The target is the pyrroloquinoline quinone biosynthesis peptide chaperone PqqD from Actinomycetes.

Target sequence: MTRPVLRRGVRLTYDRTRKTHVLLFPEGVLVPNPTAAAVLDLCDGASTVDDIAASLRKRYTGVQVGEVRDVLKRLTERRVVEWT

Starting minibinder sequence: PSEEEYRDFERRERELIRRFERAAKKYGFADSERVFRNVRNAMESLKRFFGDDLEAILDFFAEYIEGEIDFMEDEAAQ

Structure prediction before any mutation:
Amino acid sequence: MTRPVLRRGVRLTYDRTRKTHVLLFPEGVLVPNPTAAAVLDLCDGASTVDDIAASLRKRYTGVQVGEVRDVLKRLTERRVVEWT
Amino acid sequence: PSEEEYRDFERRERELIRRFERAAKKYGFADSERVFRNVRNAMESLKRFFGDDLEAILDFFAEYIEGEIDFMEDEAAQ
């Protein structure tokens, strides 16, 4: 219930030439903004929201747990993310 | 892109859609309006984002199609 993971059938891909993440899932395709992509990269089913925020703080200043939670809430509503 | 490049794109798109259609029939999804709508929406989204970069569109569409086939296969095995 506290550890986000990509739902089965969801894949986050990266095009190094275009420097673009592309999220592929059964309901369609989404190009996530950089914040959402960074959060998704850390959704391994073994990290809490607090862990994800802490990891993001290594690269970005001012990361708030609430912002990470809001991103994950939206991704859950789109059926991209599930919780273990 | 040239006329030849657009014709090649259309041919490769059709082949991916035919592959999806065969899998949908095999795994019991041939009548699912939702899964076919999802495929169309995925292509529309790719075209909106990548524009005339036809190779990028096809690369990601192929990957999407493979994932959808795997998903249908897994659902059918449940």
């Amino acid at each position: 219930m506290t550890r986000p993971v990509l739902r089965r059938g969801v894949r986050l891909t990266y095009d190094r030439t275009r420097k673009t993440h592309v999220l592929l899932f059964p309901e369609g395709v989404l190009v996530p903004n950089p914040t959402a992509a960074a959060v998704l990269d850390l959704c391994d089913g073994a990290s809490t929201v607090d862990d994800i925020a802490a990891s993001l703080r290594k690269r970005y200043t001012g990361v708030q747990v609430g912002e990470v939670r809001d991103v994950l809430k939206r991704l859950t509503e789109r059926r991209v993310v599930e919780w273990t | 892109p040239s006329e030849e490049e657009y014709r090649d794109f259309e041919r490769r798109e059709r082949e991916l859609i035919r592959r999806f259609e065969r899998a949908a029939k095999k795994y019991g999804f041939a009548d699912s309006e939702r899964v076919f709508r999802n495929v169309r929406n995925a292509m529309e989204s790719l075209k909106r984002f990548f524009g005339d970069d036809l190779e990028a569109i096809l690369d990601f569409f192929a990957e999407y199609i493979e994932g959808e086939i795997d998903f249908m296969e897994d659902e059918a095995a449940q």

All structures and effects on binding described here are computed, not measured.

The first design applies E63W and Y64E to helix 3 of the starting binder, where Glu63 has a backbone hydrogen bond with target Arg11 and touches Leu24, and Tyr64 hydrogen-bonds to the backbone of target Pro26. It is predicted to bind worse. No reliable binding mode emerges. Losing the tyrosine's hydrogen bond may contribute, but the two edits cannot be separated.

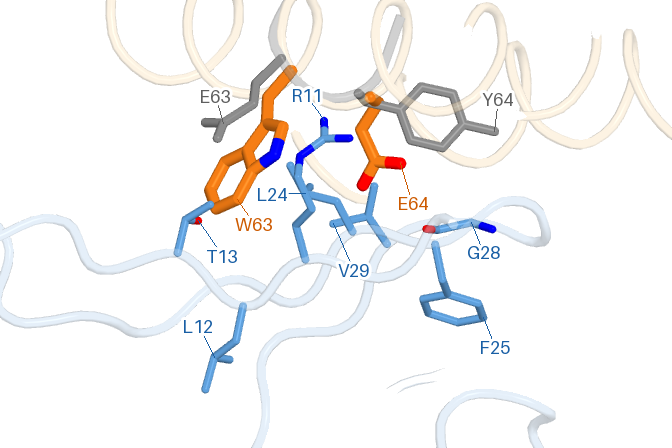
E63W and Y64E overlaid on the earlier pose near target Arg11, Leu24 and Phe25, with old side chains gray, new ones orange and target residues blue. Each close-up shows one of several predicted models, with close polar atoms joined by dashes; the discussion ignores those that don't recur across predictions.

D53Y replaces a binder loop aspartate that forms a salt bridge with target Arg18. Predicted affinity decreases sharply. The binder's placement becomes uncertain, plausibly because a neutral ring cannot supply the charge that pairs with the arginine.

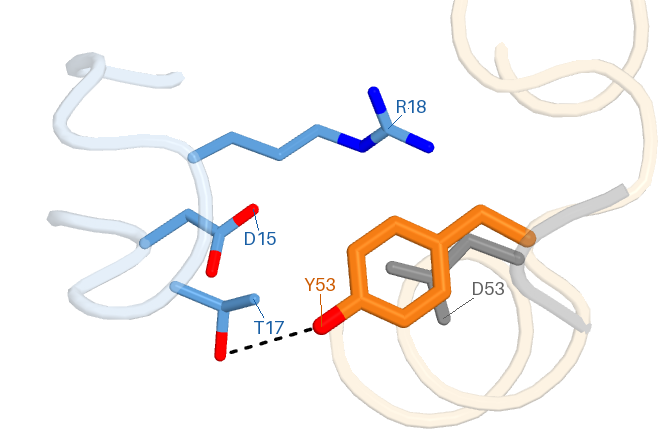
D53Y beside target Asp15, Thr17 and Arg18.

In binder helix 2, N38F alters an asparagine that hydrogen-bonds to the backbone of target Pro26 and rests against Pro26 and Glu27. The calculation strongly disfavors the edit and yields no dependable pose. Phenylalanine lacks the hydrogen-bonding amide and may be too large beside this target loop.

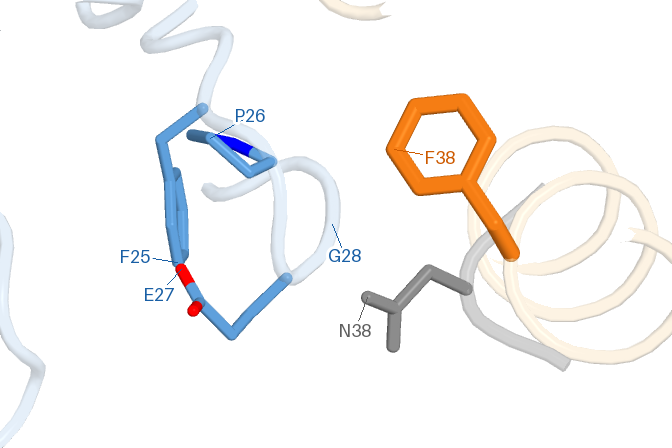
N38F overlaid on the earlier pose, with target Phe25 through Gly28.

A56Y enlarges a helix 3 alanine that touches target Arg18. This design is predicted to bind far worse. Its contacts cannot be assigned reliably, but the ring may crowd the arginine that pairs with binder Asp53.

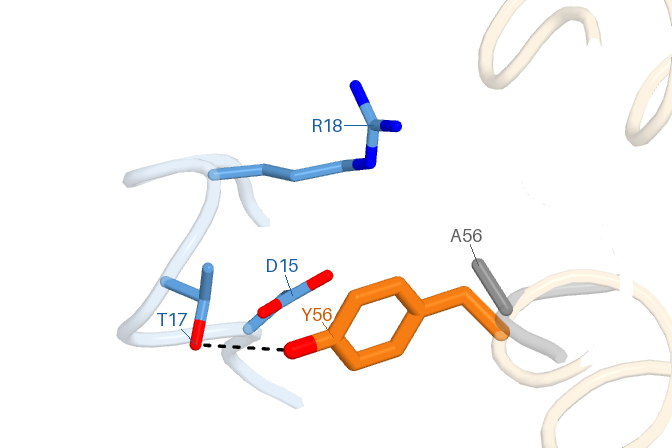
A56Y near target Asp15, Thr17 and Arg18.

N38T puts a small polar residue in place of the asparagine that contacts target Pro26 and Glu27. The edit is computed to be unfavorable, and the pose is again uncertain. Together with N38F, this suggests that the site needs asparagine's reach and hydrogen-bond geometry, for which polarity alone is no substitute.

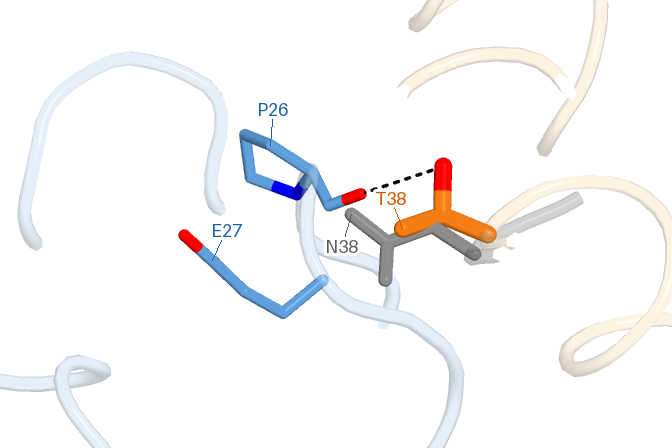
N38T next to target Pro26 and Glu27.

D53M exchanges the loop partner of target Arg18 for a flexible, nonpolar side chain. Predicted affinity decreases steeply, with no well-defined complex. Two differently shaped neutral residues give the same result here, pointing to the lost negative charge as the likely cause.

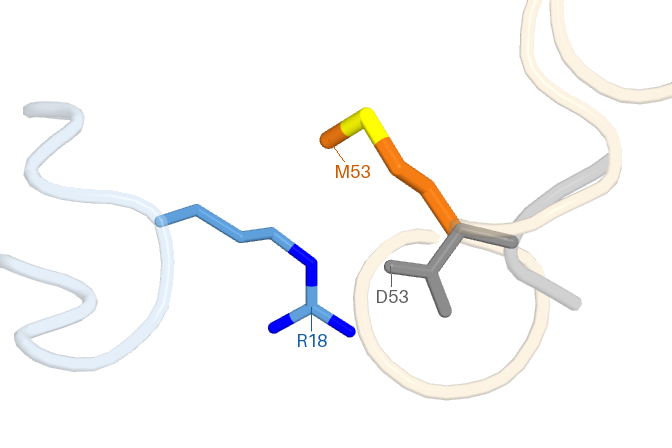
D53M overlaid on the earlier pose beside target Arg18.

D59R reverses the charge of a helix 3 residue that has no consistent target contact. The design is predicted to bind far better and replaces the start as the current lead. Arg59 lies against target Asp15 and forms a salt bridge with it, although the like-charged target Arg18 is close. Binder Phe50 also gains contacts with target Thr20 and Val31, and binder Phe60 with target Thr13. A long cation probably suits the surroundings of Asp15 better than a second carboxylate does.

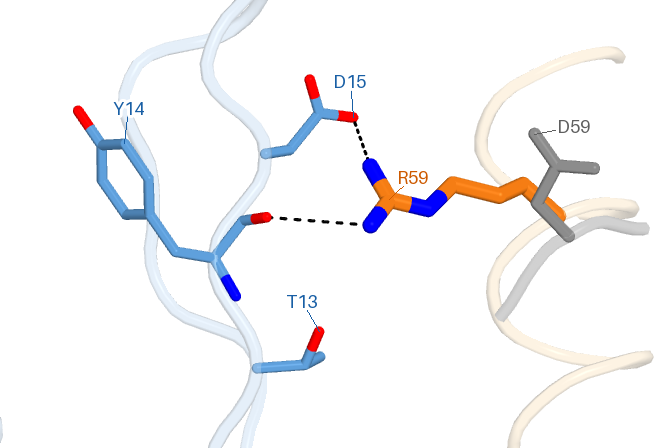
D59R with target Thr13, Tyr14 and Asp15.

R59H substitutes histidine for the arginine now paired with target Asp15. The calculation disfavors it. His59 makes no lasting target contact, and binder Phe50 and Phe60 lose their contacts with target Val31 and Thr13, respectively. Shorter and mostly neutral, histidine probably lacks both the reach and the charge for this site.

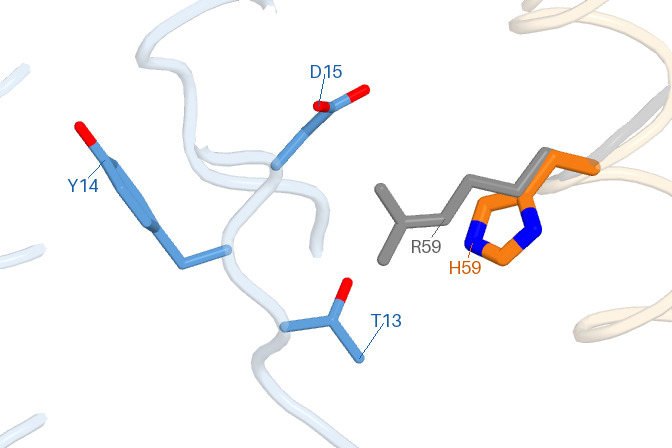
R59H with target Thr13, Tyr14 and Asp15.

E66D shortens a helix 3 glutamate that does not regularly engage the target. Predicted affinity is essentially unchanged, and the current lead stays. Asp66 also remains out of contact, which likely explains why the swap matters so little.

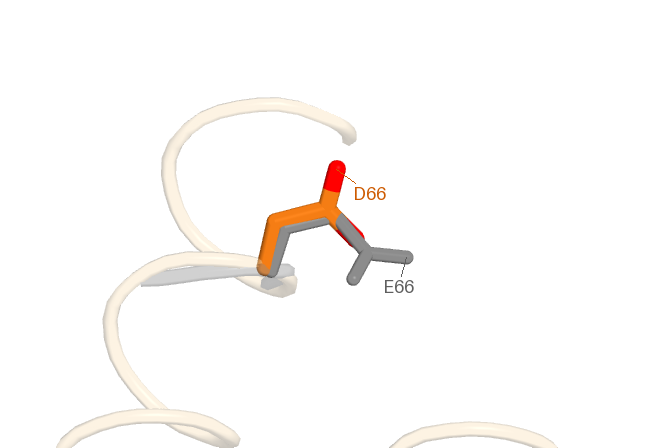
E66D, with no target residue near enough to be drawn.

F60S and E75D are combined in helix 3, where Phe60 covers target Thr13, Asp15 and Val22, and Glu75 forms a salt bridge with target Arg8. The pair is computed to be highly unfavorable, and the binder cannot be placed with confidence. Reduced packing against the target strands, a shorter reach toward Arg8, or both could be responsible.

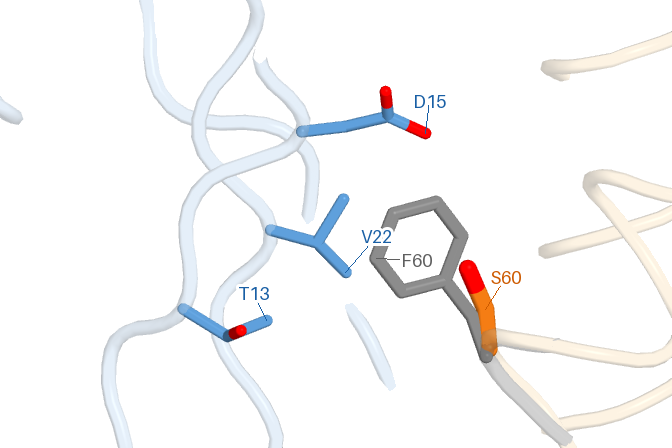
F60S overlaid on the earlier pose near target Thr13, Asp15 and Val22.

The next design pairs F49I with E66D. Phe49, in helix 2, lies against target Leu30 and Val31, while binder Glu66 has no regular partner. Predicted affinity increases, and both edits enter the current lead. Ile49 contacts target Val29 and Val31, and Asp66 only grazes target Arg11. Binder Ser45, Glu63 and Tyr64 gain packing with target Val29, Thr13 and Pro26, respectively, while binder Asn38 parts from target Glu27 and binder Phe50 from target Thr20 and Val22. Because E66D alone is neutral, the gain probably comes from isoleucine, whose branched side chain may fit the valines better.

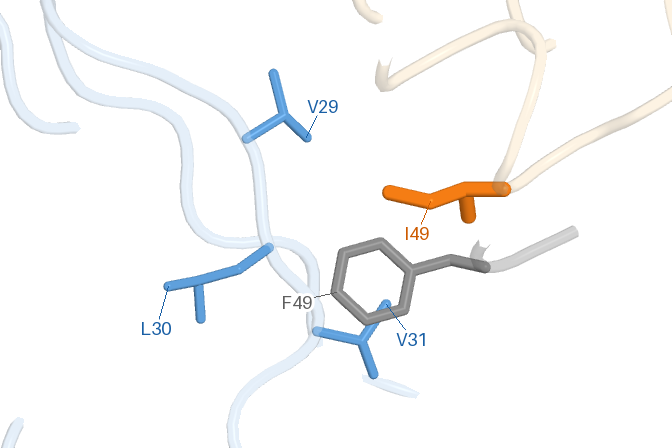
F49I beside target Val29, Leu30 and Val31.

A42Y places a large ring at a helix 2 position that only brushes target Val29. The design is strongly disfavored by the calculation. The binder adopts a different pose, in which Tyr42 hydrogen-bonds to the backbone of target Gly9 and contacts Gly9, Leu24, Phe25 and Pro26. The original arrangement probably has no room for tyrosine, and the new contacts apparently do not compensate for the shift.

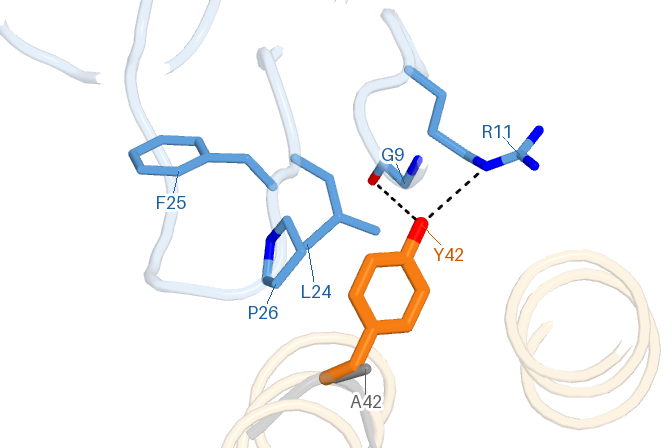
A42Y near target Gly9, Leu24, Phe25 and Pro26, with the old binder overlaid on the new pose.

Also in helix 2, L46S replaces a leucine that sits against target Val29. The design is predicted to bind worse. Ser46 scarcely reaches the valine, binder Glu68 loses contact with target Pro26, and binder Asp70 loses a salt bridge with target Arg11. Leucine's hydrophobic bulk may therefore help seat the wider interface.

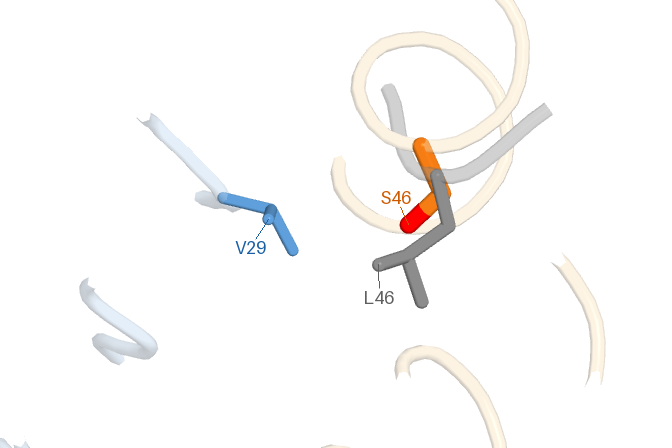
L46S next to target Val29.

E68M changes a helix 3 glutamate that rests on target Pro26. Predicted affinity increases greatly, making this design the current lead. Met68 keeps the proline contact, binder Glu63 trades a hydrogen bond to target Thr13 for a salt bridge with target Arg11, and binder Tyr64 gains packing with target Leu24. Binder Ile49 no longer meets target Val29. A nonpolar side chain likely suits the proline ring better than a carboxylate, which is costly to shield from water.

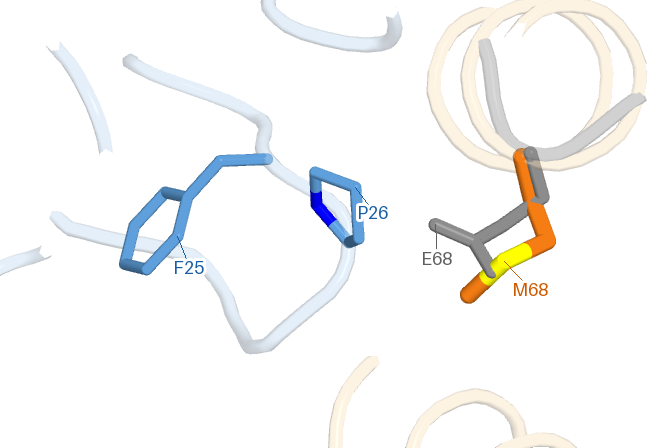
E68M with target Phe25 and Pro26.

F60N and D74T together alter helix 3, where Phe60 now spans target Thr13, Tyr14, Asp15 and Val22, and Asp74 touches and forms a salt bridge with target Arg8. The pair is computed to be about neutral, and neither edit is kept. Asn60 hydrogen-bonds to target Thr13, while Thr74 touches Arg8 without the charge pairing. Binder Phe50 gains a backbone hydrogen bond with target Arg18, binder Asp53 loses packing with that arginine and approaches the like-charged target Asp15, and binder Asn38 loses packing with target Pro26. The new hydrogen bonds may offset the losses, though the separate effects of the edits are unknown.

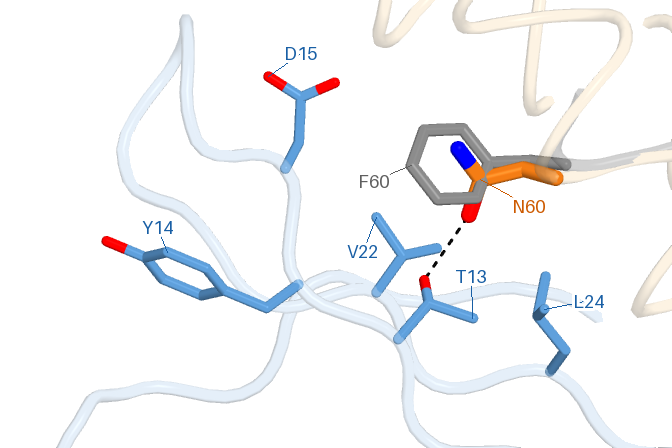
F60N among target Thr13, Tyr14, Asp15, Val22 and Leu24.

F50R is combined with D74E. Phe50, in helix 2, contacts target Asp15, Arg18 and Val22, and binder Asp74 pairs with target Arg8. Predicted affinity decreases. Glu74 preserves the Arg8 interaction, while Arg50 forms a salt bridge with target Asp15 but leaves Val22 and brings its positive charge near Arg18. Binder Asp53 loses both its packing and its salt bridge with Arg18, and binder Asn38 loses packing with target Pro26. Disruption around Arg18 is a plausible cause, although neither edit is tested alone.

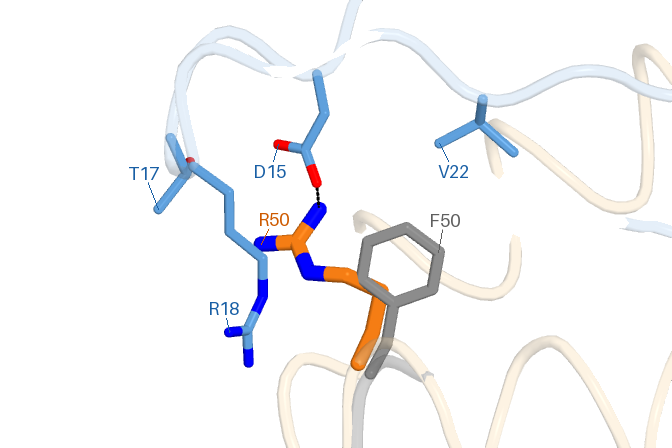
F50R among target Asp15, Thr17, Arg18 and Val22.

The best design overall carries F49I, D59R, E66D and E68M. It has a confidently modelled interface and is predicted to bind far better than the start.

Final sequence: PSEEEYRDFERRERELIRRFERAAKKYGFADSERVFRNVRNAMESLKRIFGDDLEAILRFFAEYIDGMIDFMEDEAAQ

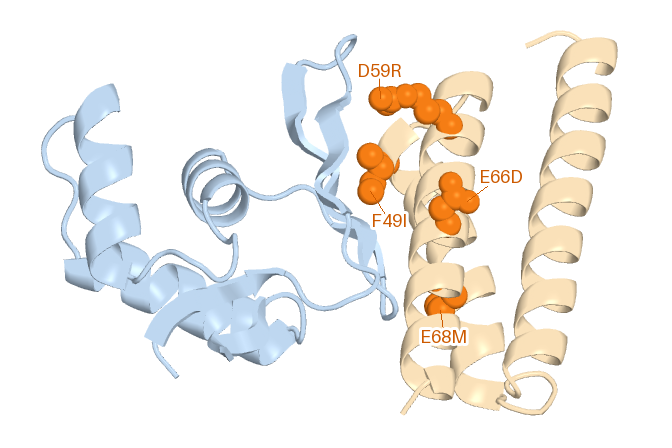
The final complex, with the target pale blue, the binder pale orange and side chains that differ from the start as orange spheres.

The predictions favor a binder that combines nonpolar packing from helices 2 and 3 with well-placed charges. Around target Pro26, they favor methionine over glutamate at binder position 68, alongside binder Phe71 and the hydrogen bonds from binder Asn38 and Tyr64 to the proline's backbone. Target Val29 and Val31 are suited by the aliphatic binder residues Leu46 and Ile49. Binder Phe50 and Phe60 cover target Asp15 and Val22, although asparagine is tolerated at position 60 when accompanied by D74T.

Among charged residues, the predictions favor aspartate at binder position 53 for target Arg18 and arginine at position 59, which pairs with target Asp15 when introduced and hydrogen-bonds to the backbone of target Tyr14 in the final model. Binder Glu63 and Asp70 meet target Arg11, and binder Asp74 meets target Arg8, though that salt bridge appears dispensable alongside F60N. The calculations argue against neutral residues at binder position 53, bulky rings at 42 or 56, replacing Asn38, a small polar residue at 46, histidine at 59 and, less certainly, a positive charge at 50.